Designing a minibinder against a bacterial tRNA-specific adenosine deaminase

An arginine stands in the middle of the site, on the exposed face of the target's first helix, with glutamates and leucines on the turns around it. The target was a bacterial tRNA-specific adenosine deaminase, an enzyme that converts adenosine to inosine in tRNA, and the binder was a helical protein of 86 residues. All structures and changes in binding described here came from computation, and none was measured at the bench.

Target sequence: MDPSDYPHFMELALREAQLAFEENEVPVGAVVVFENKVIGRGHNRTIALADATAHAEIIALSAAYGHFSDWRLEDCYLFSTLEPCVMCSGAAVLSRIRTIVYGASDPKFGGCGSIFTIPSETKLNHRCEIVRGVCEEEVAALMKLFFQQVRQNKSKVN

Starting binder sequence: SLEEVKKMTKEEQAKLRAKVEKLWAKFEEIWDEASDLREKMKKGDKEAEEKYKKLAAENPPFAKDIKGGHVVFRELFEMLLALALA

Structure prediction before any mutation:
Amino acid sequence: MDPSDYPHFMELALREAQLAFEENEVPVGAVVVFENKVIGRGHNRTIALADATAHAEIIALSAAYGHFSDWRLEDCYLFSTLEPCVMCSGAAVLSRIRTIVYGASDPKFGGCGSIFTIPSETKLNHRCEIVRGVCEEEVAALMKLFFQQVRQNKSKVN
Amino acid sequence: SLEEVKKMTKEEQAKLRAKVEKLWAKFEEIWDEASDLREKMKKGDKEAEEKYKKLAAENPPFAKDIKGGHVVFRELFEMLLALALA
Repeated sequence: MDPSDYPHFMELALREAQLAFEENEVPVGAVVVFENKVIGRGHNRTIALADATAHAEIIALSAAYGHFSDWRLEDCYLFSTLEPCVMCSGAAVLSRIRTIVYGASDPKFGGCGSIFTIPSETKLNHRCEIVRGVCEEEVAALMKLFFQQVRQNKSKVN
Repeated sequence: SLEEVKKMTKEEQAKLRAKVEKLWAKFEEIWDEASDLREKMKKGDKEAEEKYKKLAAENPPFAKDIKGGHVVFRELFEMLLALALA
């Protein structure tokens, strides 16, 4: 994939993040891309599904498996608005993702450089390329707005 | 802008949202076509090069975005965010 196309696919991931925002979920969105086509997309739904693993990346990867009828997503790109956590970084490695592209770093849970760098671990049987900072300002702004809104709702005692 | 959206009625906001969502869908379709044509151009397809130029000429609001700009995306994203906050 030409890196000049990375912002476009991150913009599609940002659209998913906005859907999560509208559902009162942490606004993380993801798309899986093969040959410049989106083959899976998802957004955070941990509250809606009552499932701690219902992250944007997991949902997008699961949809992509259905496209191939296979768990191996070789030559696929995972775009996530927020740095994938430890769980999602491991899922990307298991899926044989070629490149992980993300917008903003996650200092609390980030598995692609902040806490760990799981996709670069040489003892694993697959490594993903990591590209960071694509649409970072837009991602960070959406996250900031969400947590401001959550704080305001808690202060209303409802 | 957010202030302009807040002054709208709920019915006006719903109509604006439907319009913005239609434009978003059109943006994705145009970009996908442009992407397919670019792949054919890499393989030397001269008809694809002419179709690519025609696609840009026929879609002036999206022309910069299909050439790698992000003007339409930013406008649509900001409108959708304003509608969500209003």

That arginine, the target's Arg15, formed a salt bridge with the binder's Glu21 and lay against its Trp24 and Leu80. The binder's second helix ran from the target's Glu22 to its Asp5, Asn36 and Lys37, while the fifth ran alongside, from the target's Pro7 to its Phe21 and Leu145. Each candidate was a single edit to the best design so far and was compared with it.

The first candidate was Phe73Lys, in the fifth helix, where the phenylalanine had rested on the target's Glu11 and Leu14. It ranked higher and was carried forward. The lysine left Leu14 but formed a salt bridge with Glu11 and a hydrogen bond to the target's His8, and the binder's Trp24 gained contact with the target's Leu12. An amine probably made a better neighbour for the carboxylate than a phenyl ring had.

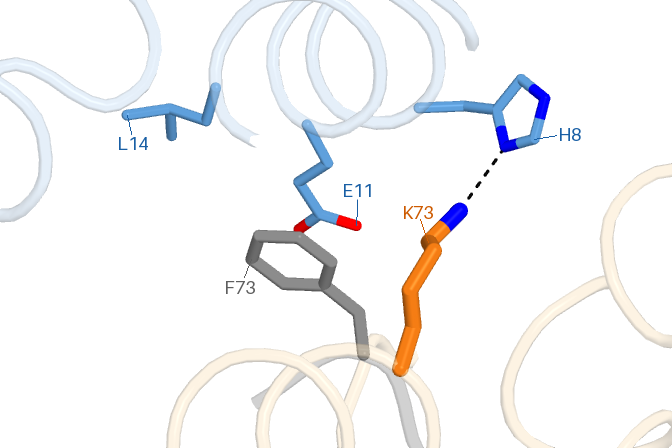
Phe73Lys beside the target's His8, Glu11 and Leu14, with the old side chain in gray, the new one in orange and target residues in blue. In every panel, a dashed line is a polar contact in that particular model; some don't hold up in repeat predictions, and the text doesn't count them.

One turn along, Phe77Arg replaced a ring that lay on the target's Leu14 and Gln18, at a position with a backbone hydrogen bond to Gln18. The edit was predicted to stabilize the complex and was kept. Arginine preserved those contacts, added a further hydrogen bond to Gln18 and took over the salt bridge to the target's Glu11 from Lys73. The binder's His70 lost its hydrogen bond to Glu11, while Leu81 settled against the target's Gln18 and Leu142. Arginine likely suited this spot because its stem can pack while its tip serves polar neighbours.

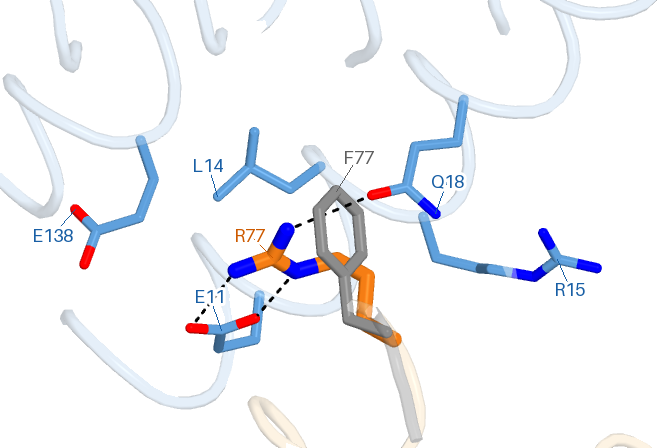
Phe77Arg with the target's Glu11, Leu14, Arg15, Gln18 and Glu138.

Ala84Ser altered a small residue near the end of the same helix, touching the target's Glu22. It was predicted to be harmless but no help, so alanine stayed. Serine made the same contact, and its hydroxyl found no hydrogen bond across the interface.

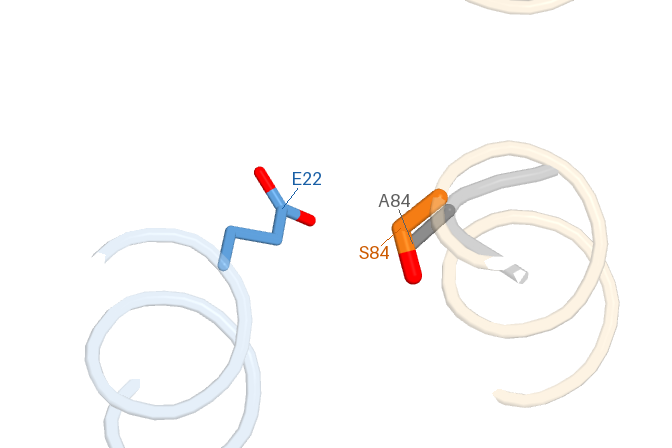
Ala84Ser next to the target's Glu22.

Next door, Leu85Ile changed the side chain covering the target's Phe21 and Leu145. The ranking hardly moved, and leucine was retained. Isoleucine covered the same hydrophobic pair, suggesting that the patch accepted either shape at this size.

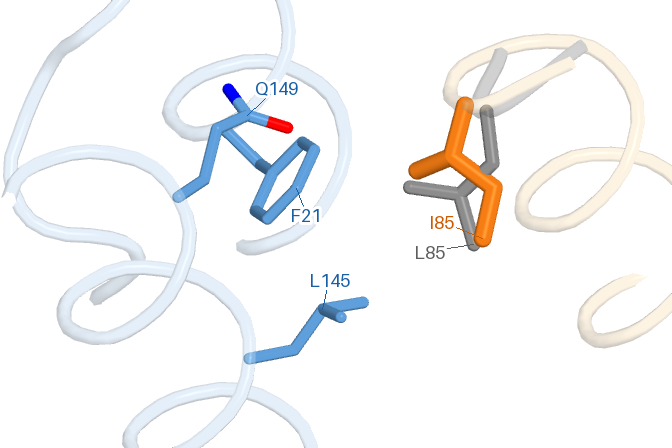
Leu85Ile with the target's Phe21, Leu145 and Gln149.

Leu81Val shortened the residue that sat against the target's Gln18 and Leu142. This candidate was predicted to bind more weakly and was dropped. Valine still reached both, and the binder's Leu80 now touched Gln18, but Arg77 lost its hydrogen bonds to that glutamine. The shorter, branched side chain may have let the helix shift at its neighbour's expense.

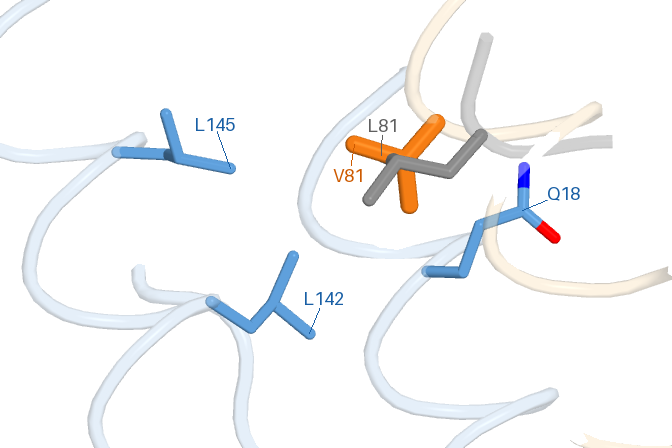
Leu81Val with the target's Gln18, Leu142 and Leu145.

Arg77Glu reversed the charge of the residue that bridged to the target's Glu11, lay on Leu14 and hydrogen-bonded to Gln18. It ranked far lower and was discarded. The variant could not be placed on the target with confidence, so its contacts are unknown. Repulsion from Glu11, in place of attraction, is the natural inference.

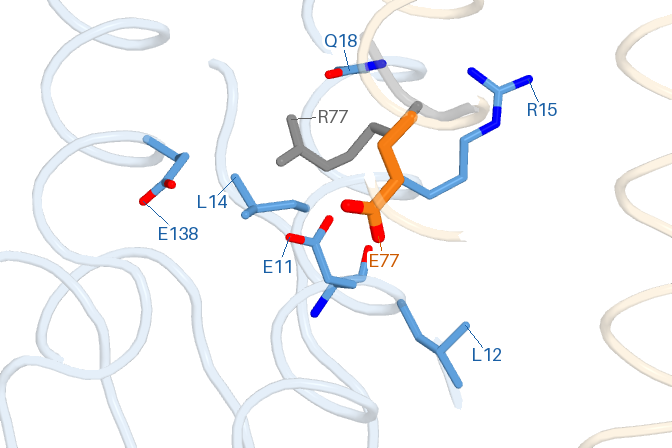
Arg77Glu, laid onto the earlier design's pose, with the target's Glu11, Leu12, Leu14, Arg15, Gln18 and Glu138.

In the second helix, Glu33His replaced a residue with no consistent target contact. The edit was predicted to be tolerated, without benefit, and was not kept. Histidine stayed clear of the target too, which probably explains the indifference.

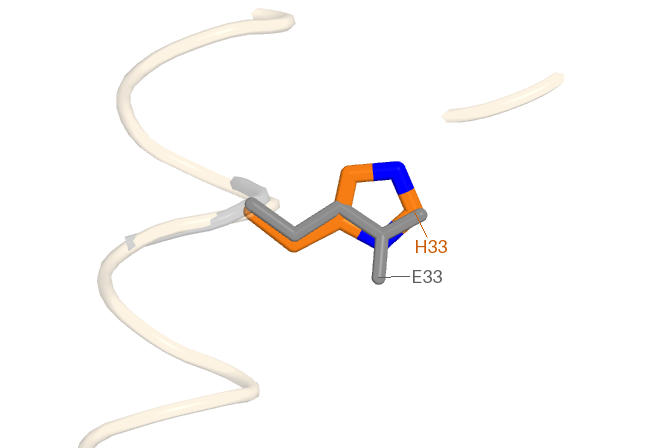
Glu33His, with no target residue close enough to be drawn.

Asp36Tyr exchanged the binder's salt-bridge partner for the target's Lys37 for an aromatic ring. It was predicted to be severely damaging, and aspartate remained. Tyrosine found no lasting contact, and the binder's Asp32 also lost its backbone hydrogen bond to Lys37. The charge pair seems to have secured this end of the helix to the target.

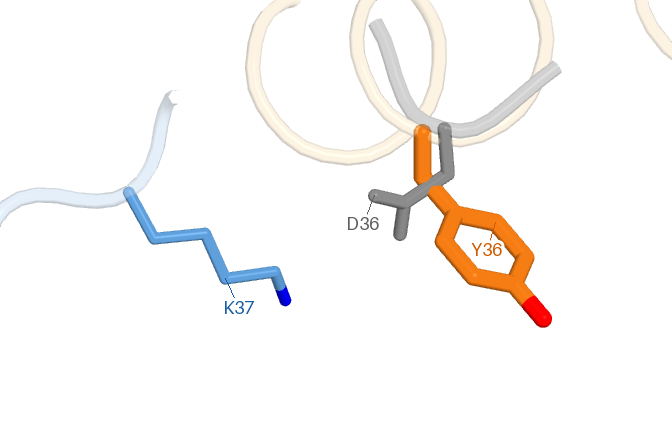
Asp36Tyr near the target's Lys37.

Leu81Met returned to the leucine on the target's Gln18 and Leu142. This candidate ranked level with the best design so far and did not replace it. Methionine kept both contacts and extended to the target's Phe21, while the binder's His70 slipped off the target's Glu11. Taken with valine, this suggested that the position needed at least leucine's reach, but gained little from more.

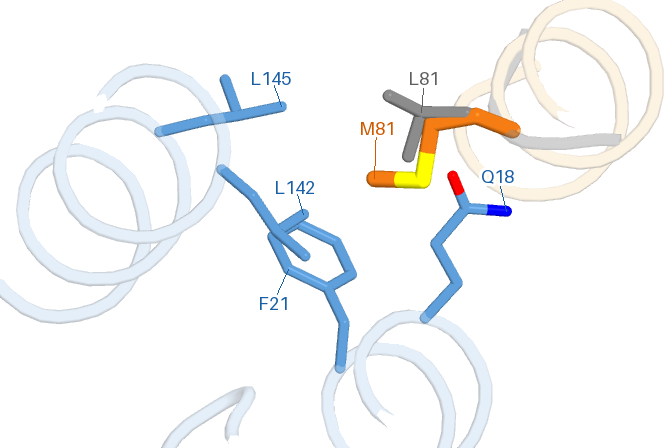
Leu81Met with the target's Gln18, Phe21, Leu142 and Leu145.

Ser35Pro altered a second-helix residue that hydrogen-bonded to Asn36 in a target loop. The edit was predicted to destabilize the complex greatly and was rejected. Proline merely rested against Asn36. The binder's Asp36 traded its salt bridge with the target's Lys37 for a hydrogen bond to Asn36, and Trp31 came off the target's Phe9. A new salt bridge from the binder's Lys42 to the target's Asp2 did not compensate. Proline lacks both a hydroxyl and a backbone NH, so a distorted helix may have mattered as much as the missing bond.

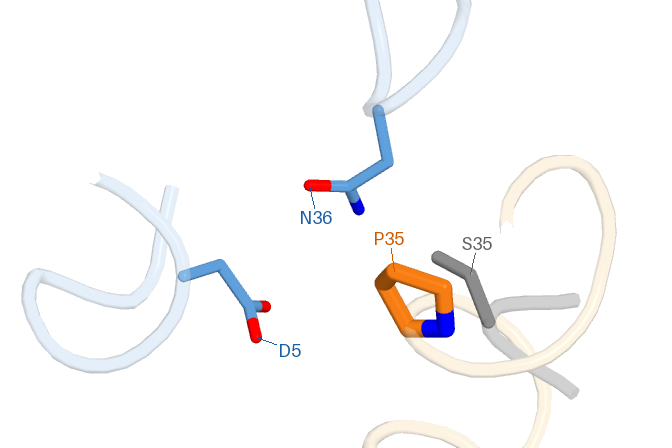
Ser35Pro with the target's Asp5 and Asn36.

Glu28His changed a residue that lay on the target's Leu12 and formed a salt bridge with Arg41 on a target strand. Much weaker binding was predicted, and the edit was set aside. Histidine still touched Leu12 but made no bridge, pointing to the negative charge as what counted.

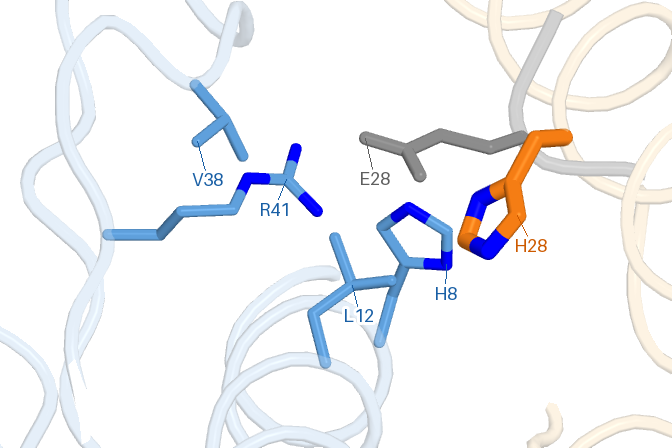
Glu28His with the target's His8, Leu12, Val38 and Arg41.

Leu85Trp put a much larger side chain in place of the leucine on the target's Phe21 and Leu145. It ranked lower, so leucine stayed. Tryptophan kept both contacts and added the target's Gln149, and the binder's Leu81 reached Phe21. These gains do not explain the result, though the bulky ring may have fitted awkwardly where leucine and isoleucine sat easily.

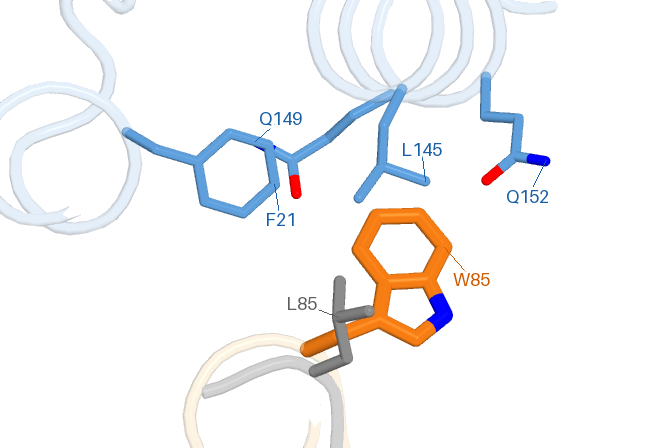
Leu85Trp with the target's Phe21, Leu145, Gln149 and Gln152.

Glu28Tyr tested another ring in place of the glutamate that met the target's Leu12 and Arg41. This was predicted to be very harmful and was not adopted. Tyrosine lay against the target's His8 and Leu12 and hydrogen-bonded to the His8 backbone, but the Arg41 bridge was gone, as was the backbone hydrogen bond between the binder's Asp32 and the target's Lys37. As with histidine, packing apparently could not replace the charge pair.

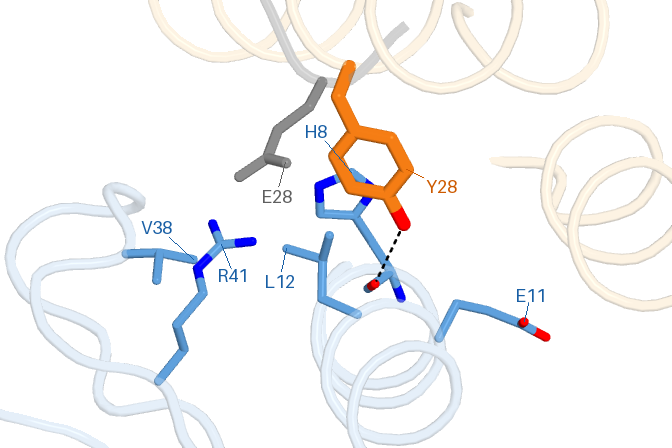
Glu28Tyr with the target's His8, Glu11, Leu12, Val38 and Arg41.

Arg17Asn, early in the second helix, replaced an arginine that bridged to the target's Glu22 while lying near the like charge of its Arg15. The candidate ranked much lower and was abandoned. No reliable arrangement of the complex emerged. Plausibly the Glu22 bridge was worth more than any relief from repulsion, though asparagine is also a poorer helix former.

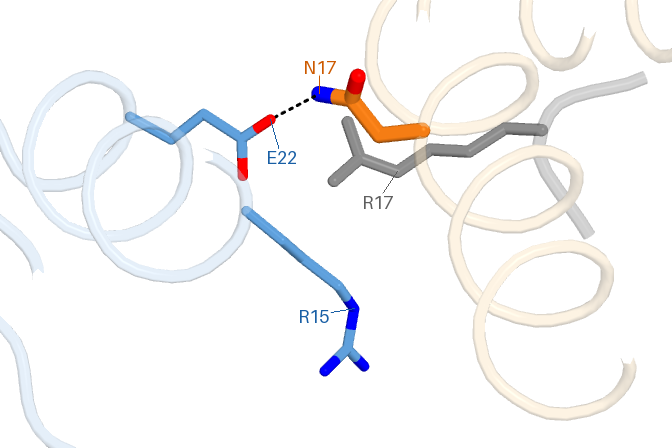
Arg17Asn with the target's Arg15 and Glu22.

Phe27His changed a second-helix ring that only grazed the target's His8. The edit was predicted to be advantageous and joined the best design so far. Histidine made equally slight contact, and the binder's Lys73 stopped packing against His8. The contacts offer no explanation for the gain.

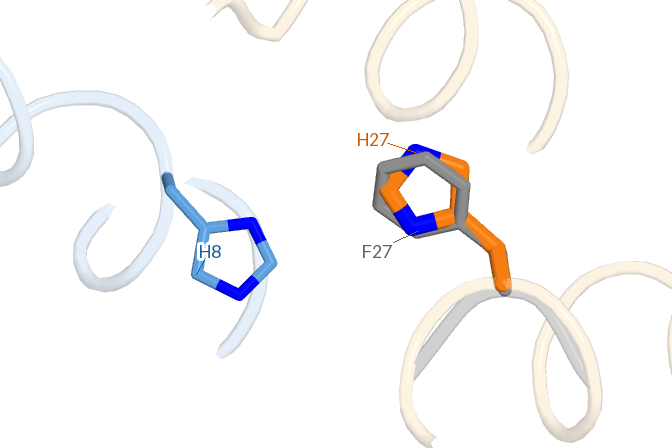
Phe27His beside the target's His8.

Arg77Leu put a purely hydrophobic side chain where arginine engaged the target's Glu11, Leu14 and Gln18. It was predicted to bind more weakly, and arginine was retained. Leucine lay on the target's Leu14, Arg15 and Gln18 and kept the backbone hydrogen bond, but lost the salt bridge and the additional bond to Gln18. The binder's Arg74 no longer packed on the target's Glu11 and Glu138, nor Leu81 on Leu142, and fresh contacts around the target's His8 and Glu11 did not make up for it. Arginine thus outranked both hydrophobic residues tried here, and glutamate fell furthest, consistent with a preference for positive charge.

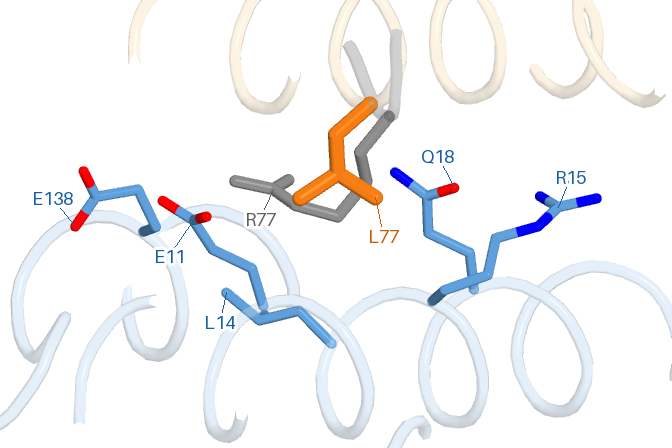
Arg77Leu with the target's Glu11, Leu14, Arg15, Gln18 and Glu138.

Trp31Tyr reduced the second-helix ring that covered the target's Asp5, His8 and Phe9. The ranking was essentially unchanged, and tryptophan stayed. Tyrosine kept His8, gave up Phe9 and hydrogen-bonded to Asp5, while the binder's Lys73 regained contact with His8. The new bond may have offset the lost packing.

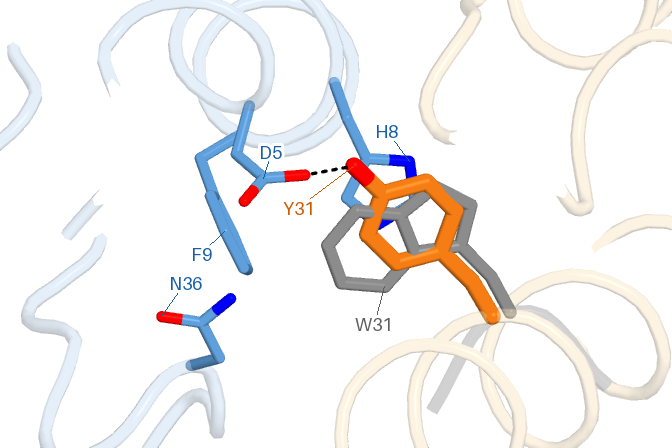
Trp31Tyr with the target's Asp5, His8, Phe9 and Asn36.

The best design overall carried Phe27His, Phe73Lys and Phe77Arg. It ranked far higher than the starting design, and its interface was predicted with confidence.

Final binder sequence: SLEEVKKMTKEEQAKLRAKVEKLWAKHEEIWDEASDLREKMKKGDKEAEEKYKKLAAENPPFAKDIKGGHVVKRELREMLLALALA

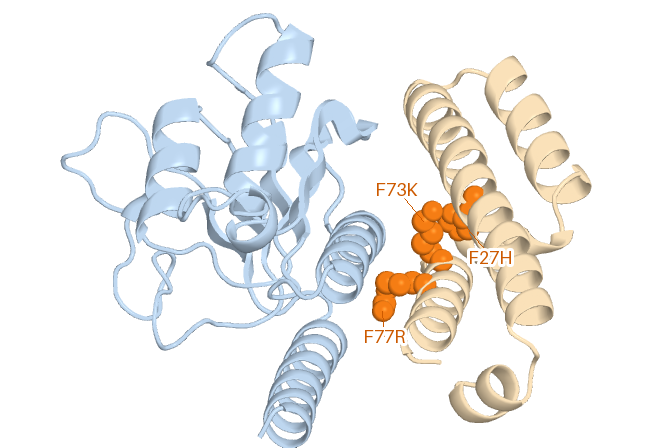
The final complex, with the target in pale blue, the binder in pale orange and the side chains that differ from the start as orange spheres.

For this target, the predictions favor matching charges along both binder helices. The fifth helix did best with long, basic side chains facing the target's Glu11: lysine at 73, and arginine at 77, which also bonded to Gln18. The unedited Arg74 joined them, bridging to the target's Glu11 and Glu138. On the second helix, the predictions favor keeping Arg17 opposite the target's Glu22, Glu28 opposite Arg41, Ser35 opposite Asn36 and Asp36 opposite Lys37. The binder's Glu21, Trp24 and Leu80 met the target's Arg15 but were never varied.

For packing, the predictions favor leucine or methionine at binder position 81, leucine or isoleucine at 85, and tryptophan or tyrosine at 31. Histidine was preferred to phenylalanine at 27 for reasons that remain unclear, and the edits tried at 33 and 84 made no real difference. They argue against an acidic or purely hydrophobic residue at 77, valine at 81, tryptophan at 85, proline at 35, and above all against giving up the salt bridges at 17, 28 or 36.